# Charge and packing at the interface of a minibinder with an HNH domain-containing protein

A surface that mixes charged and nonpolar side chains poses a double problem: a binder must cover the nonpolar parts without stranding charges away from water or a partner. The target here, an HNH domain-containing protein from a marine sediment metagenome, presents such a surface to a 92-residue helical minibinder. All structures and effects on binding described below are computed predictions, not laboratory measurements.

Target sequence: MAVVDVSRAEVWAVKRDKHDKVMSDLIRCRADWKCERCNCEYPPGRRGGLECSHFYGRSKQSTRHYPDNLSSFCTGCHMHLGKVARDKYEMFIRMELGPDRFDALVQRANTVYKITKAEKEERYQHYRAQFKYMERRRKEGAIGWLDFVAWD

Starting binder: SSIEELREAVRLFRELRERFPELYEGEDEDDIIDAEANVIDLVALGMTPEHIQAIAAAASRSGSGAAYRRRLRRLRRLRARGWLSAEELLRL

Structure prediction before any mutation:
Amino acid sequence: MAVVDVSRAEVWAVKRDKHDKVMSDLIRCRADWKCERCNCEYPPGRRGGLECSHFYGRSKQSTRHYPDNLSSFCTGCHMHLGKVARDKYEMFIRMELGPDRFDALVQRANTVYKITKAEKEERYQHYRAQFKYMERRRKEGAIGWLDFVAWD
Amino acid sequence: SSIEELREAVRLFRELRERFPELYEGEDEDDIIDAEANVIDLVALGMTPEHIQAIAAAASRSGSGAAYRRRLRRLRRLRARGWLSAEELLRL
């Protein structure tokens, strides 16, 4: 029985930072706190069960906070697509993005990622503001998908 | 079209920050982030880009970023509650 203790190592090696947290909130709120694959609803916020899933993993910095790399999936769909059915995950992303945006995502994933600390902070502040605006829309009764502006 | 309006609001904010960077600087990160969200809200609530640009330009001449950001919060609140017309907002 080959049991890989990858979860503990990955957690400590690639910890969530403040930017990851705001992207998670944005992506899950964009989907109105639903899984994009099975459409199940979850409580708003960080109550568990609904996750921000990365098509290219968080170790790949060029796509880590790129919205087209991110999806709102329940834990079950996230584990299935991310670990068991990688071909189905790719098909899902291709269908969601269309050919042009998918090609752009792949090209970005293969790009050397170099930005300054100041640029990183500016991008983080942008997404914080996008989420603050989106939260206001939800409090005012907006339902369904809510877009936000990507940095790029 | 909703995303297009949001893109225009974000573009306006970036132009304001580029032209008047001093209005968006300070130690309170949450206050700075709130200013961006308030510009987006004011555009969504019907305030024209020209009116917001005029407010920023006036604030830049007076030199108080914090006062500018407080004014944006007040205008957003008043506009959101329907207490002010667009013309009344220009006078504030």

Binder helix 2 lies along a helical stretch of the target, from Glu121 to Arg136, while helix 1 reaches loop residues from Asp147 to Trp151. Substitutions are always in the binder, and residues numbered above 92 always belong to the target. Each candidate is compared with the parent sequence, the best design so far.

## The polar edges of helix 2

The first candidate combines Glu29→Pro and Asn38→Asp. Glu29 sits near the like charge of target Glu121, and Asn38 hydrogen-bonds to Arg136. The pair is expected to enhance affinity and is carried forward. Pro29 only grazes Glu121 and Gln125, while Asp38 forms a salt bridge with Arg136, which binder Asp34 gives up. Binder Ser1 gains a hydrogen bond to Tyr133. Reduced repulsion or better charge pairing could be responsible.

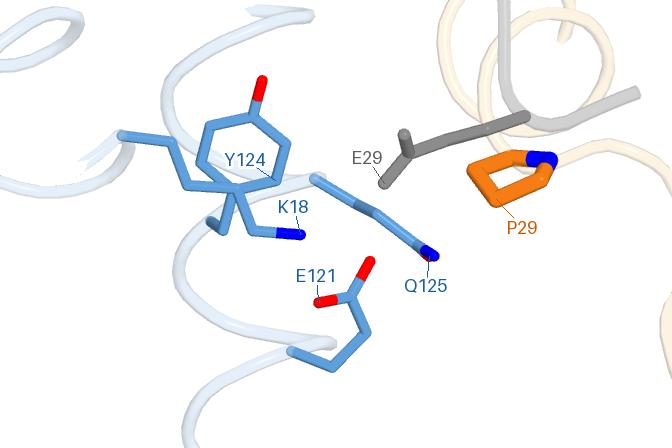
Glu29→Pro near target Glu121, Tyr124 and Gln125, with the old side chain gray, the new one orange and target residues blue. The close-ups each come from a single predicted structure, whose polar contacts are dashed; the text goes by what most predictions agree on, which may be fewer bonds.

Next, Pro29→Glu accompanies Asp31→Ala, Asp41→Glu and Leu90→Glu. Pro29 makes only glancing contact, Asp31 and Leu90 have no steady partners, and Asp41 rests on target Tyr133 while pairing with Arg136 and Arg137. Predicted affinity rises, making this the parent sequence. Glu29 packs against Tyr124 and Gln125, which may offset its proximity to Glu121. Glu41 keeps Tyr133 and Arg136 but loses Arg137 and approaches acidic Glu140, so its contacts offer no clear explanation.

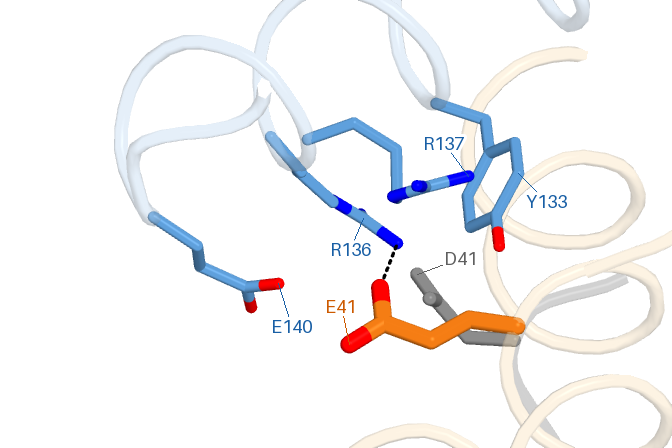
Asp41→Glu among target Tyr133, Arg136, Arg137 and Glu140.

Ile3→Phe, Arg7→Trp, Ala37→Asp and Asp38→Trp alter both helices. Ile3 skims the target loop, Arg7 lies on Val149, Ala37 meets Lys132, and Asp38 pairs with Arg136. The set is expected to reduce affinity greatly. No reliable complex emerges, perhaps because of the added bulk and the loss of the acid at position 38.

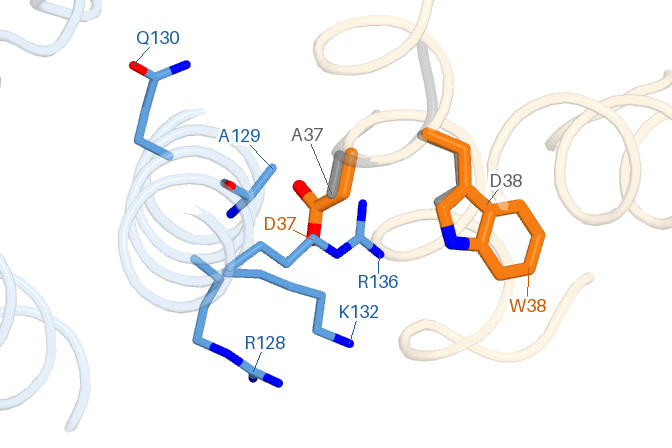
Ala37→Asp and Asp38→Trp, overlaid on the parent's pose, near target Lys132 and Arg136.

Glu29→Leu and Ile32→Met replace the glutamate lying against target Tyr124 and Gln125 and an isoleucine that brushes Gln125. A large loss of affinity is predicted, and the binder cannot be placed with confidence. Removing the like charge beside Glu121 apparently does not guarantee a gain.

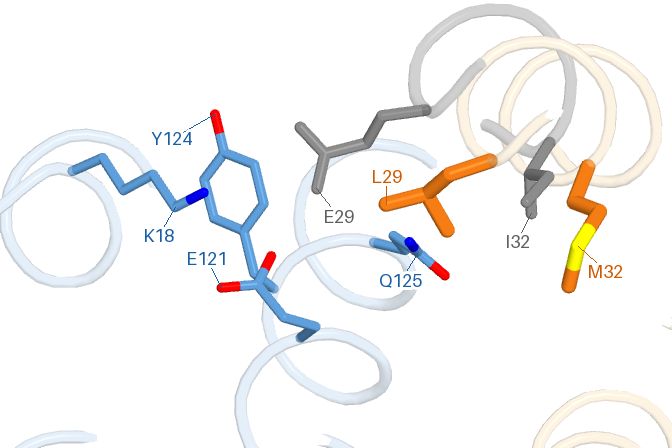
Glu29→Leu and Ile32→Met, overlaid on the parent's pose, near target Glu121, Tyr124 and Gln125.

Another candidate pairs Glu29→Gln, at the same site, with Arg17→Lys, where the arginine hydrogen-bonds to target Gln125. This is expected to reduce affinity. Gln29 hydrogen-bonds to Glu121 but no longer packs against Tyr124, and Lys17 scarcely reaches Glu122 and Gln125. The lost interactions may outweigh the new one.

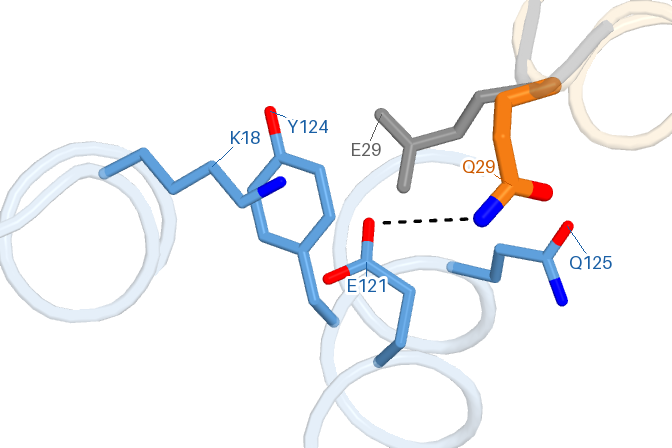
Glu29→Gln beside target Glu121, Tyr124 and Gln125.

## The nonpolar centre and its borders

Val10→Ser changes a residue packed against target His126 and Val149, while Glu41→Tyr changes a partner of Tyr133 and Arg136. Modelled affinity falls sharply. Ser10 makes only faint contacts, and Tyr41 lies against Tyr133 and hydrogen-bonds to Glu140 without bridging to Arg136. Binder Leu6, Ile40 and Ala44 gain packing, apparently too little to replace the valine and the salt bridge.

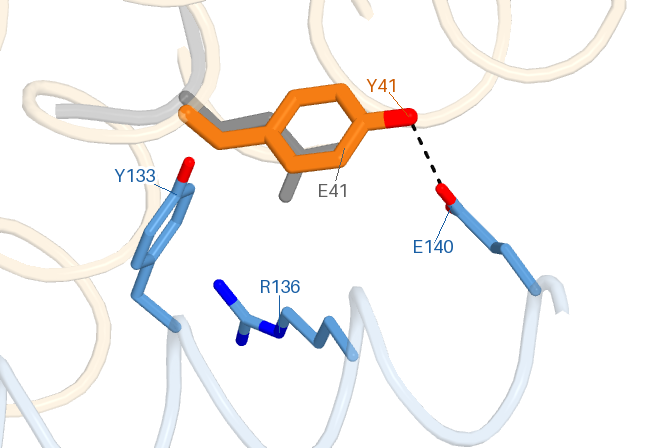
Glu41→Tyr with target Tyr133, Arg136 and Glu140.

Ser1→Ala, Val10→Leu, Ile33→Leu and Arg76→Ile come together. Ser1 grazes target Tyr133 and Arg137, Val10 meets His126 and Val149, Ile33 sits among Gln125, Arg128 and Ala129, and Arg76 lies near the like-charged Arg136. The expected effect is reduced affinity. Ala1 engages Tyr133, Ile76 skims Arg136 and both leucines still pack, but Leu10 exchanges His126 for Gln130. Binder Glu29 loses its packing and Asp30 its salt bridge to Arg128, suggesting that altered side-chain shapes disturb neighbouring contacts.

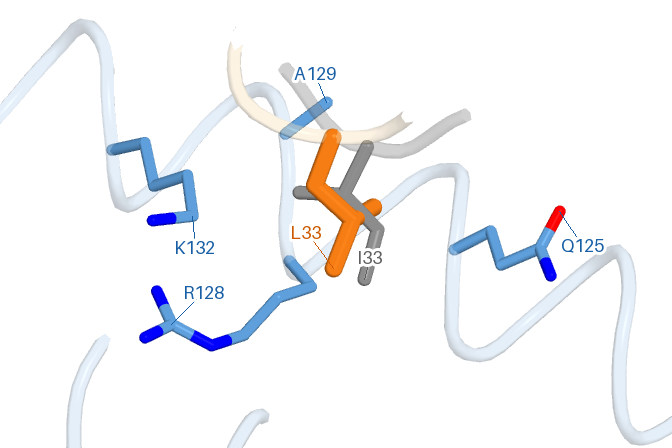
Ile33→Leu among target Gln125, Arg128, Ala129 and Lys132.

Ile33→His revisits that site, alongside Ile40→Glu, whose isoleucine rests on target Tyr133. Together they are expected to reduce affinity severely, and no dependable binding geometry is found. The likely cost is that of removing water from polar groups where hydrocarbon previously sat.

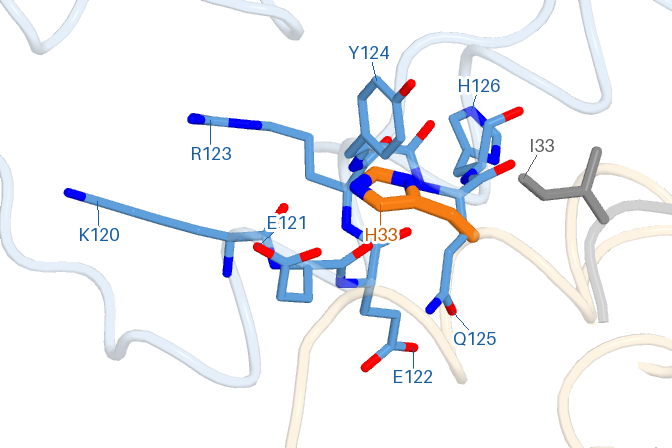
Ile33→His, overlaid on the parent's pose, with the target segment from Lys120 to His126.

In the candidate carrying Arg14→Asp and Glu41→Asn, the original residues hydrogen-bond to the target's Trp151 backbone and pair with Arg136, respectively. Much weaker binding is predicted, with the binder's placement uncertain. Aspartate probably cannot replace arginine as a hydrogen-bond donor, and neutral asparagine cannot form a salt bridge.

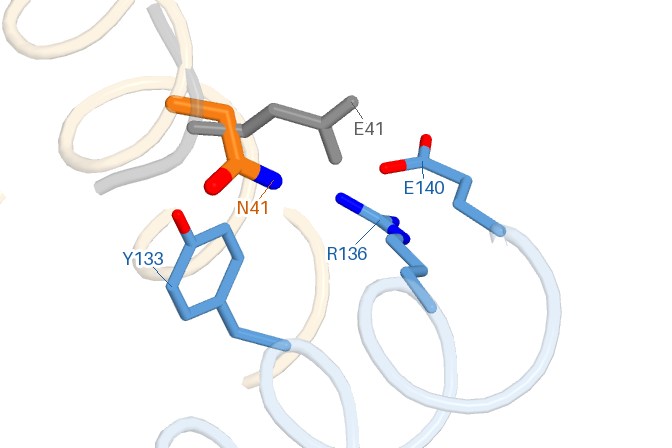
Glu41→Asn, overlaid on the parent's pose, near target Tyr133, Arg136 and Glu140.

Ile3→Val, Leu6→Ala and Arg17→Gln all fall in helix 1, where Ile3 skims the target loop, Leu6 contacts Tyr133 and Arg17 hydrogen-bonds to Gln125. Affinity is expected to drop steeply, and no trustworthy complex results. Every replacement is shorter, so the helix may no longer reach its partners.

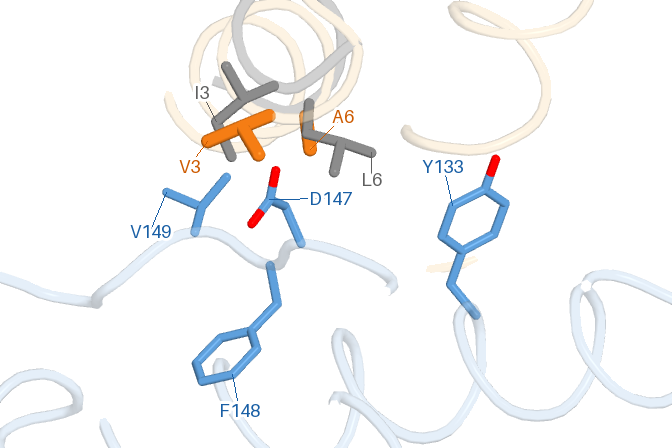
Ile3→Val and Leu6→Ala, overlaid on the parent's pose, near target Tyr133, Asp147, Phe148 and Val149.

## Along the target helix, from Arg136 to Glu121

Asp38→Phe and Arg76→Lys concern target Arg136, which pairs with the aspartate and lies close to the binder's arginine. They are expected to reduce affinity. Neither new residue keeps steady contact with the target. Binder Glu36 gains a hydrogen bond to His126 and Glu41 escapes its proximity to Glu140, but the missing salt bridge plausibly matters more.

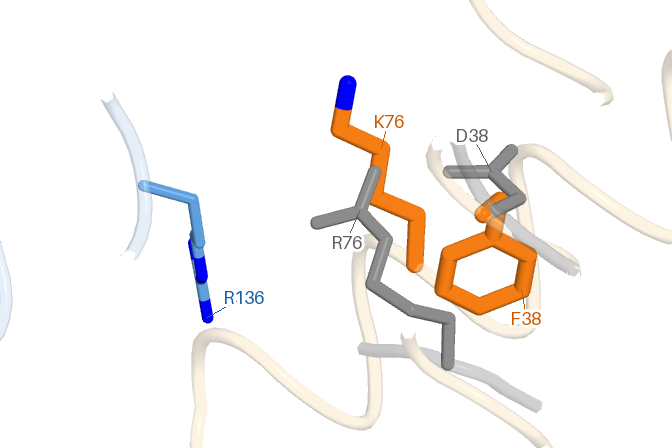
Arg76→Lys and Asp38→Phe around target Arg136.

Arg17→Val, Glu29→Arg, Glu36→Asp and Ala44→Thr follow. Arg17 and Glu29 both engage target Gln125, Glu36 lies on Ala129, and Ala44 brushes Tyr133. Computed affinity is far lower, and the complex is poorly defined. Arg29 could in principle complement Glu121, but no contacts are available to show which substitution is costly.

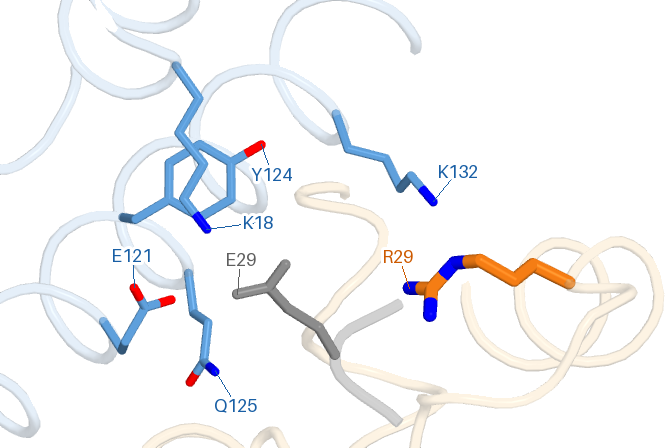
Glu29→Arg, overlaid on the parent's pose, near target Glu121, Tyr124 and Gln125.

Glu29→Leu, Ile40→Ala, Glu41→Met and Arg76→Leu remove the like charges near target Glu121, Glu140 and Arg136 and shorten a residue resting on Tyr133. The combination is expected to reduce affinity markedly. Leu29 still meets Tyr124 and Gln125, Ala40 and Met41 meet Tyr133, and Leu76 has no steady partner. Met41 touches Arg136 without a salt bridge. That loss, or the smaller surface of Ala40, may outweigh any relief from repulsion.

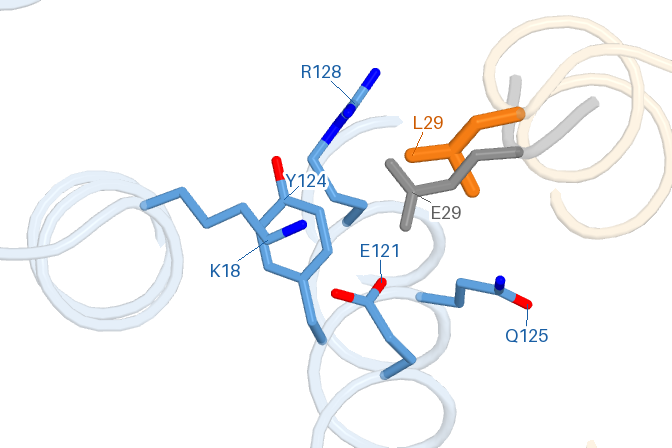
Glu29→Leu beside target Glu121, Tyr124, Gln125 and Arg128.

Leu6→Thr, Arg17→Lys and Ala37→Ile replace partners of target Tyr133, Gln125 and Lys132, respectively. The prediction is a major loss of affinity, with no well-defined docking. Position 37 may have little room, which would also fit the earlier aspartate candidate, although neither change occurs alone.

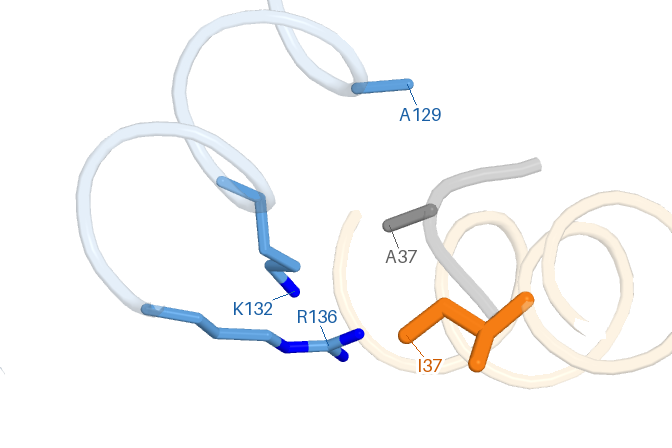
Ala37→Ile, overlaid on the parent's pose, near target Ala129, Lys132 and Arg136.

Gly26→Pro and Glu27→Asp alter binder loop residues without steady target contacts, while Glu36→Tyr replaces a residue lying on Ala129. This candidate is expected to enhance affinity and becomes the parent sequence. Tyr36 packs against Gln125, His126 and Ala129 and hydrogen-bonds to His126. A broad ring with a polar tip plausibly suits this partly polar patch. The loop residues remain out of contact, though they could contribute by shaping the backbone.

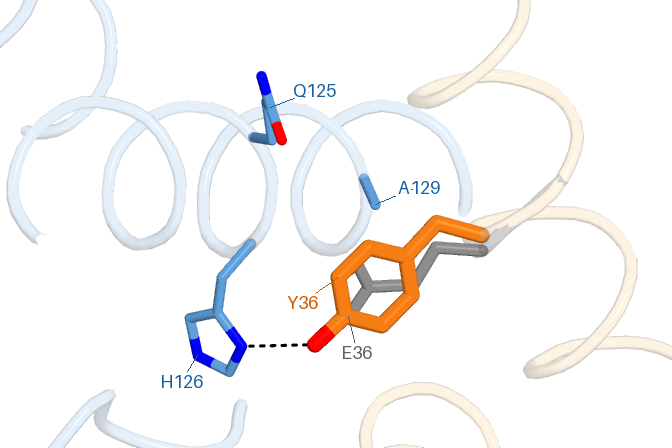
Glu36→Tyr with target Gln125, His126 and Ala129.

Val10→Ile, Glu29→Ile, Glu41→Asp and Ala44→Phe are made on this background. Val10 contacts target His126 and Val149, Glu29 now hydrogen-bonds to Gln125, Glu41 pairs with Arg136, and Ala44 grazes Tyr133. Expected affinity declines greatly, and no credible arrangement is obtained. Crowding or the lost hydrogen bond may contribute; Asp41 is a less obvious cause, since earlier parents accommodate it.

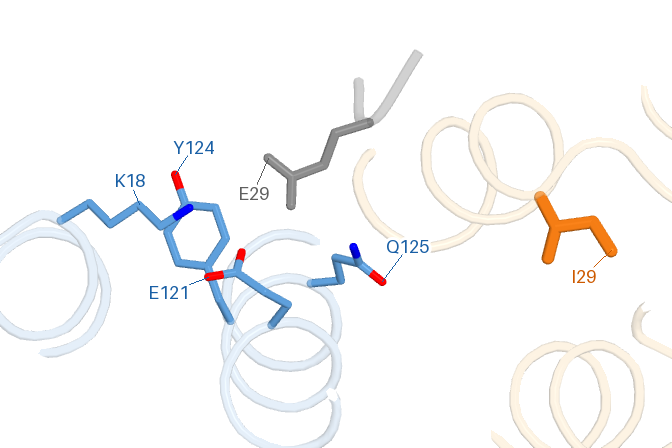
Glu29→Ile, overlaid on the parent's pose, near target Glu121, Tyr124 and Gln125.

## The interface as a whole

The best design carries Gly26→Pro, Glu27→Asp, Asp31→Ala, Glu36→Tyr, Asn38→Asp, Asp41→Glu and Leu90→Glu. Its interface is confidently modelled, and the substitutions together are expected to enhance affinity greatly over the start.

Final binder: SSIEELREAVRLFRELRERFPELYEPDDEDAIIDAYADVIELVALGMTPEHIQAIAAAASRSGSGAAYRRRLRRLRRLRARGWLSAEELERL

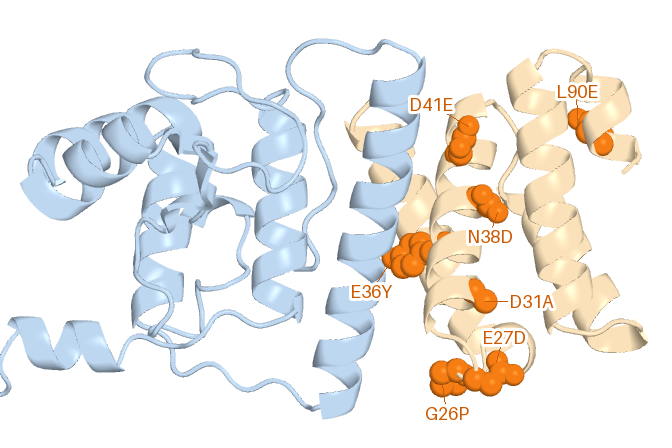
The final complex, with the target pale blue, the binder pale orange and side chains that differ from the start as orange spheres.

The predictions favor a closely fitted nonpolar centre bordered by acids, although no substitution is tested alone and each assignment remains an inference. In the centre, binder Leu6 and Ile40 cover target Tyr133, Val10 meets His126 and Val149, and Ile33 and a small Ala37 lie against Ala129. Tyr36 adds aromatic packing and a hydrogen bond to His126.

Along the border, binder Asp30 pairs with target Arg128, Asp34 with Lys132, and Asp38 and Glu41 with Arg136. The long side chains of Arg14 and Arg17 hydrogen-bond to the Trp151 backbone and Gln125, respectively, and Glu29 engages Tyr124 and Gln125.

The predictions disfavor combinations that shrink the central residues or make them polar, enlarge Ala37 or Ala44, replace Arg17, or remove the acids facing Arg136. They also caution against removing a like charge at the expense of other contacts: the best design retains Glu29 near target Glu121, Glu41 near Glu140 and Arg76 near Arg136.